# Design review: an antibody Fv against UPF0102 protein CML12_02110

## The starting design and how it sat

The target was UPF0102 protein CML12_02110 from Opitutae: MVAQWVEGFILIGLMLKFPGIDKIFSAFQSRQWMWWRPKSWNSMSRSEKGARGEALARAYCSKKLGYRCLVRNWRSGRGEIDLICLDGTALVFVEVRLRPVGARISGVHSIDAEKKAVLRRTARAYLQGLKRQPKTYRFDVVSIAFSGSNQYKISHYRNVALF

The starting binder was an Fv with these VH and VL chains: VH: EVQLVQSGAEVKKPGESLKISCKGSGYSFTNYYIGWVRQMPGKGLEWMGDIHPSDNDITYSEKFKVQVTISADKSISTAYLQWSSLKASDTAMYYCARSLIDNLNIELRAFDYWGQGTLVTVSS VL: DIVMTQTPLSLSVTPGQPASISCRSSQSLLHSHGTNFLHWYLQKPGQSPQLLIYKASDRASGVPDRFSGSGSGTDFTLKISRVEAEDVGVYYCSQDLGGKATFGQGTKVEIK

No experiment supports the structures or binding outcomes described here; all are computed predictions. Binder residues are marked VH or VL and numbered sequentially along each chain.

The Fv sat across the target's strand residues R68, L70 and R72. VH D55, D57 and E107 formed salt bridges with target R72, and the two aspartates also reached target R58 and K63, respectively. VH I106 lay against target L70, whose backbone paired with that of VH E107. VL D96 made a salt bridge with target R68, while CDR-L1 covered target L86, T89, L130 and P134.

## CDR-L3, CDR-H3 and CDR-L1 across the strands

In the first step, VL G99->W yielded a binder predicted to grip the target far less firmly than the start. The glycine had only grazed target R68, and with tryptophan the complex could not be placed reliably. The large, rigid ring probably had no room there, and the start remained the incumbent.

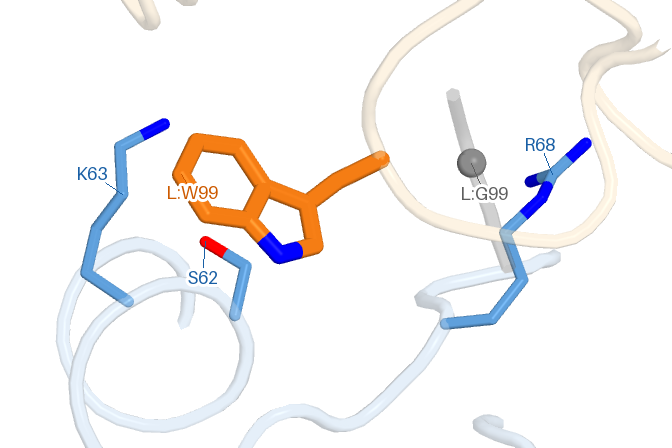
VL G99->W near target S62, K63 and R68, with the old side chain in gray, the new one in orange and target residues in blue. In every panel, a dashed line is a polar contact in that particular model; some don't hold up in repeat predictions, and the text doesn't count them.

The VH L104->N variant was predicted to bind about as well and was not kept. Leucine had brushed target V71, W74, Y126, G129 and L130, and asparagine brushed all but W74. Such glancing contact apparently made little demand for a hydrophobic side chain.

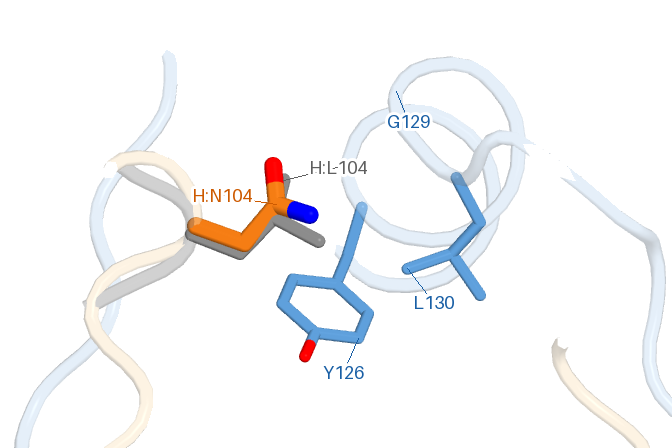
VH L104->N beside target Y126, G129 and L130.

VL H31->V was expected to raise affinity greatly, and this variant became the incumbent. Both side chains rested on target L86, but CDR-H3 gained contacts: a backbone hydrogen bond from VH L104 to target Y126, and packing of VH N105 against target V71. The compact, nonpolar valine may have suited the leucine surface better and let the whole Fv settle.

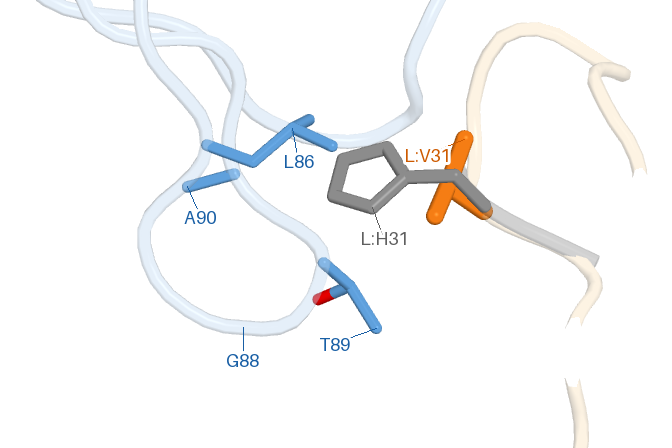
VL H31->V with target L86, G88, T89 and A90.

VL G99->E gave a binder modelled to hold on about as firmly as the incumbent. Where glycine had skimmed target R68, glutamate lay against S62 and R68 and hydrogen-bonded to the backbone of target C69. The pose shifted, and VL G98 gained a backbone hydrogen bond to target R68. The added contacts brought no clear benefit, so the swap was dropped.

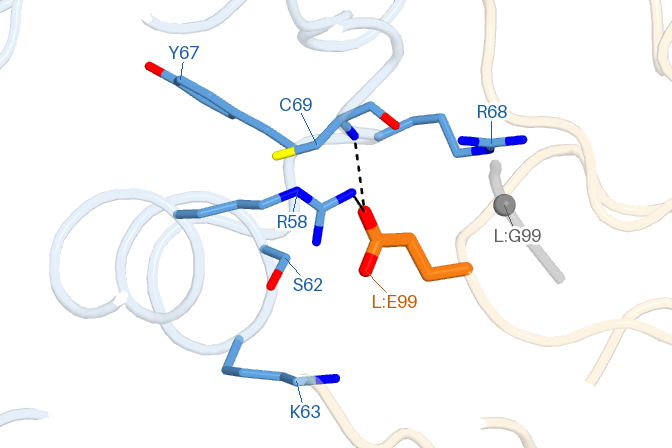
VL G99->E among target R58, S62, K63, Y67, R68 and C69.

The VH I106->L variant was predicted to bind worse and was set aside. Either isomer sat on target L70, but the surroundings changed. VH L104 gained packing on target G129 while losing its bond to Y126, VH N105 left target V71, and VL F37 left target R68. Isoleucine's branch near the backbone may have helped hold the loop in shape.

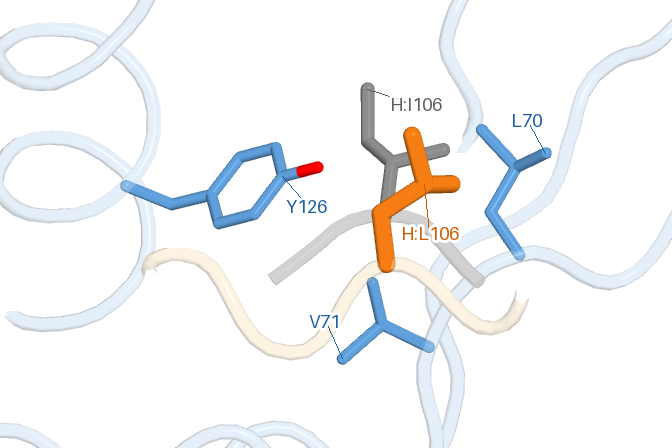
VH I106->L next to target L70, V71 and Y126.

## The arginine face and the neighboring leucine patch

VH S54->G, in CDR-H2, was expected to leave affinity about intact, and the incumbent stayed. The serine's hydrogen bond to target R72 disappeared, as did the VH D57 salt bridge to that arginine and VL F37's packing against target R68. The other partners of R72 plausibly covered the loss.

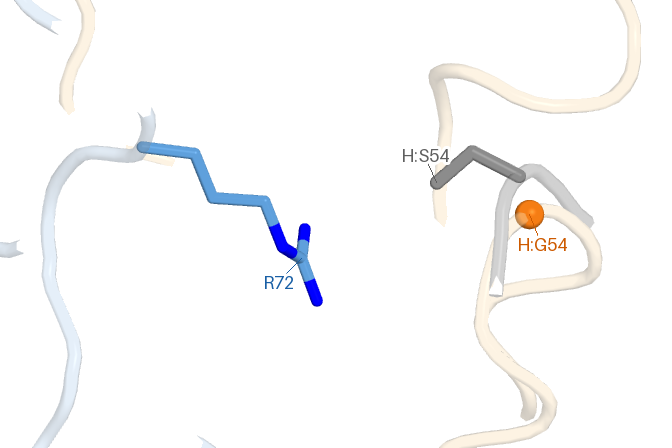
VH S54->G beside target R72.

VL H33->N produced a binder with a weaker predicted grip and was not carried forward. In the incumbent, histidine lay against target L130 and P134. Asparagine kept only L130, and the VH L104 backbone bond to target Y126 was lost too. A smaller polar side chain seemed to cover this nonpolar patch poorly.

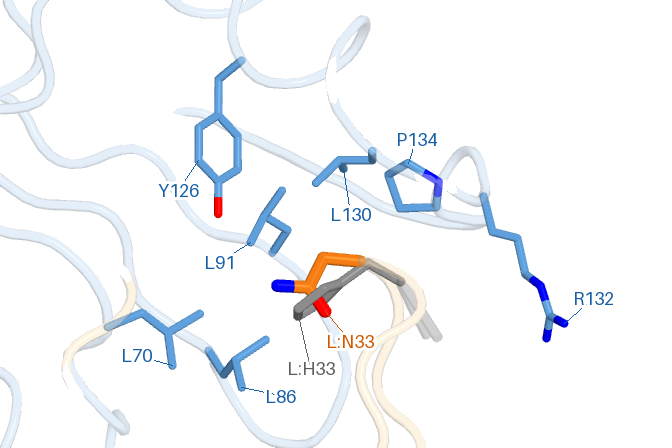
VL H33->N with target L70, L86, L91, Y126, L130, R132 and P134.

The VL G99->A variant bound about as well in the model and was not adopted. Alanine, like glycine, scarcely met target R68, and VL F37 lost its packing on that residue. Since both alanine and glutamate were tolerated, tryptophan's trouble looked more like bulk than a need for glycine.

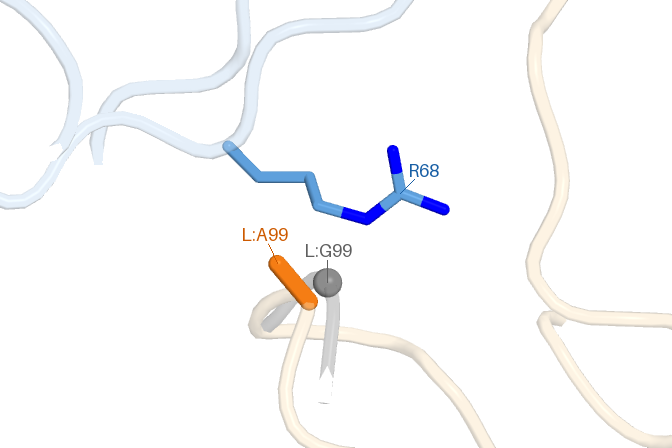
VL G99->A near target R68.

VH E107->D was expected to leave affinity essentially unchanged, and glutamate stayed. The shorter acid gave up both the packing and the salt bridge with target R72, but retained the backbone hydrogen bonds to target R68 and L70. This suggested that the main chain mattered more here than the reach of the side chain.

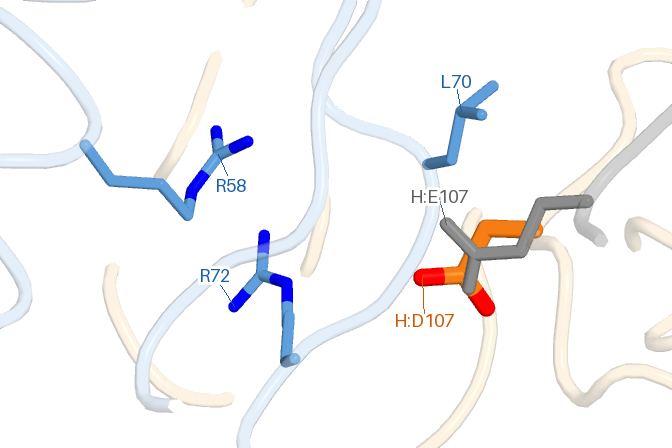
VH E107->D with target R58, L70 and R72.

## CDR-L3 at target R68

VL D96->K yielded a binder predicted to hold the target far less firmly, and it was discarded. Aspartate had offered target R68 a salt bridge and a backbone hydrogen bond, whereas with lysine no dependable binding geometry emerged. Repulsion was a likely cause, especially with the positive VH R109 already near that arginine.

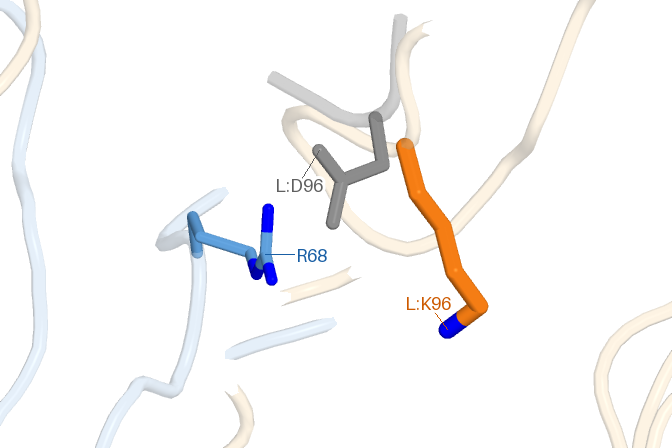
VL D96->K, laid onto the earlier design's pose, beside target R68.

The VL D96->Q variant was also computed to bind far worse, so aspartate stayed. Glutamine made only faint contact with target R68, replacing neither the salt bridge nor the backbone bond. VL L97 lost its own backbone bond to R68, and VL F37 came off target L86. That a neutral residue fared so poorly suggested the negative charge itself anchored this region.

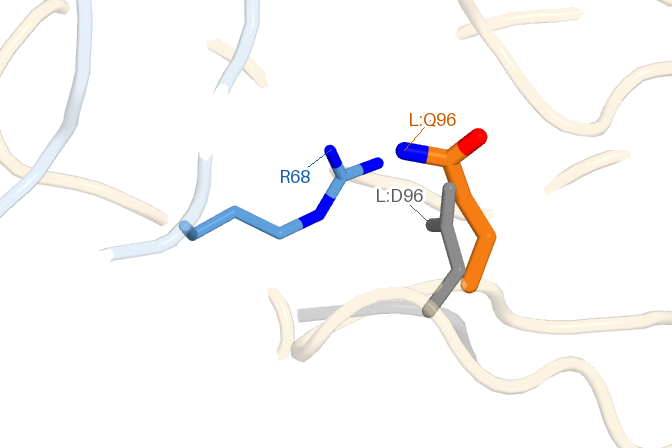
VL D96->Q next to target R68.

## The loops facing target V71, R68 and L130

VH N105->G was expected to raise affinity, and it joined VL V31 in the incumbent. Asparagine had rested against target V71 and W74, while glycine only skirted L70 and V71. The contacts did not explain the gain, though glycine may have eased a strained turn in CDR-H3.

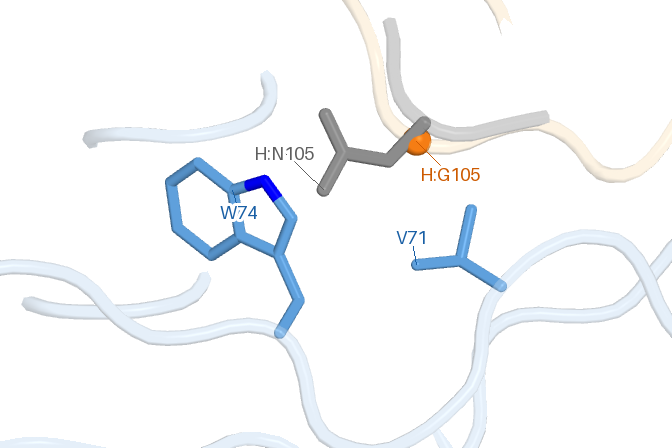
VH N105->G beside target V71 and W74.

VL G98->T gave a binder whose modelled grip about matched the incumbent's, and it was not retained. Both residues made only marginal contact with target R68, so the added side chain apparently found little to do.

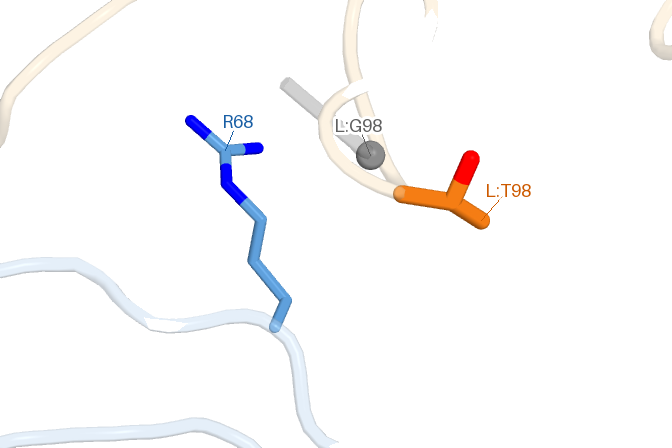
VL G98->T near target R68.

The VL H33->I variant was predicted to bind better and became the incumbent. Isoleucine preserved histidine's packing on target L130 and P134 and added L91. Elsewhere, backbone bonds from VH I58 to target K63 and from VH E107 to target R68 lapsed, along with VL V31's contact with target T89. Read alongside the asparagine step, this suggested that fuller nonpolar coverage of the patch outweighed those losses.

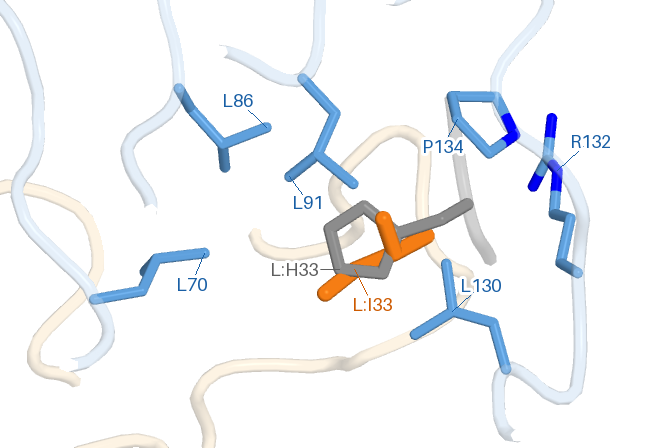
VL H33->I with target L70, L86, L91, L130, R132 and P134.

## The whole interface

The best design carried VL H31->V / VH N105->G / VL H33->I and was predicted to bind far better than the start, with a confidently modelled interface.

Its sequence was: VH: EVQLVQSGAEVKKPGESLKISCKGSGYSFTNYYIGWVRQMPGKGLEWMGDIHPSDNDITYSEKFKVQVTISADKSISTAYLQWSSLKASDTAMYYCARSLIDNLGIELRAFDYWGQGTLVTVSS VL: DIVMTQTPLSLSVTPGQPASISCRSSQSLLVSIGTNFLHWYLQKPGQSPQLLIYKASDRASGVPDRFSGSGSGTDFTLKISRVEAEDVGVYYCSQDLGGKATFGQGTKVEIK

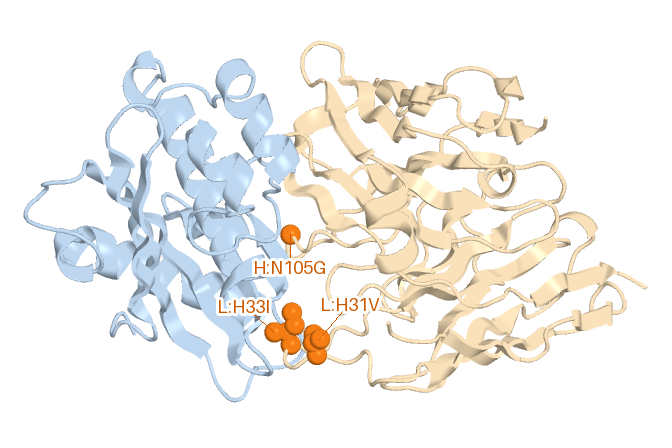
The whole final complex, with the target in pale blue, the binder in pale orange and side chains that differ from the start as orange spheres.

The predictions favored branched, nonpolar side chains in CDR-L1: valine at VL 31 against target L86, and isoleucine at VL 33 against target L91, L130 and P134. They strongly favored aspartate at VL 96, opposite target R68. In CDR-H3 they preferred glycine at VH 105 and isoleucine at VH 106, on target L70, and accepted either acid at VH 107, whose backbone paired with that leucine. VH D55, D57 and E107 surrounded target R72 with negative charge, although the salt bridge from either D57 or E107 could be lost at little predicted cost.

The choices to avoid, by the same predictions, were a positive or neutral replacement at VL 96, a bulky ring at VL 99, a small polar residue at VL 33 and leucine at VH 106. Overall, the models favored a binder that met the target's arginines with acids and its leucine patch with well-fitted aliphatic side chains.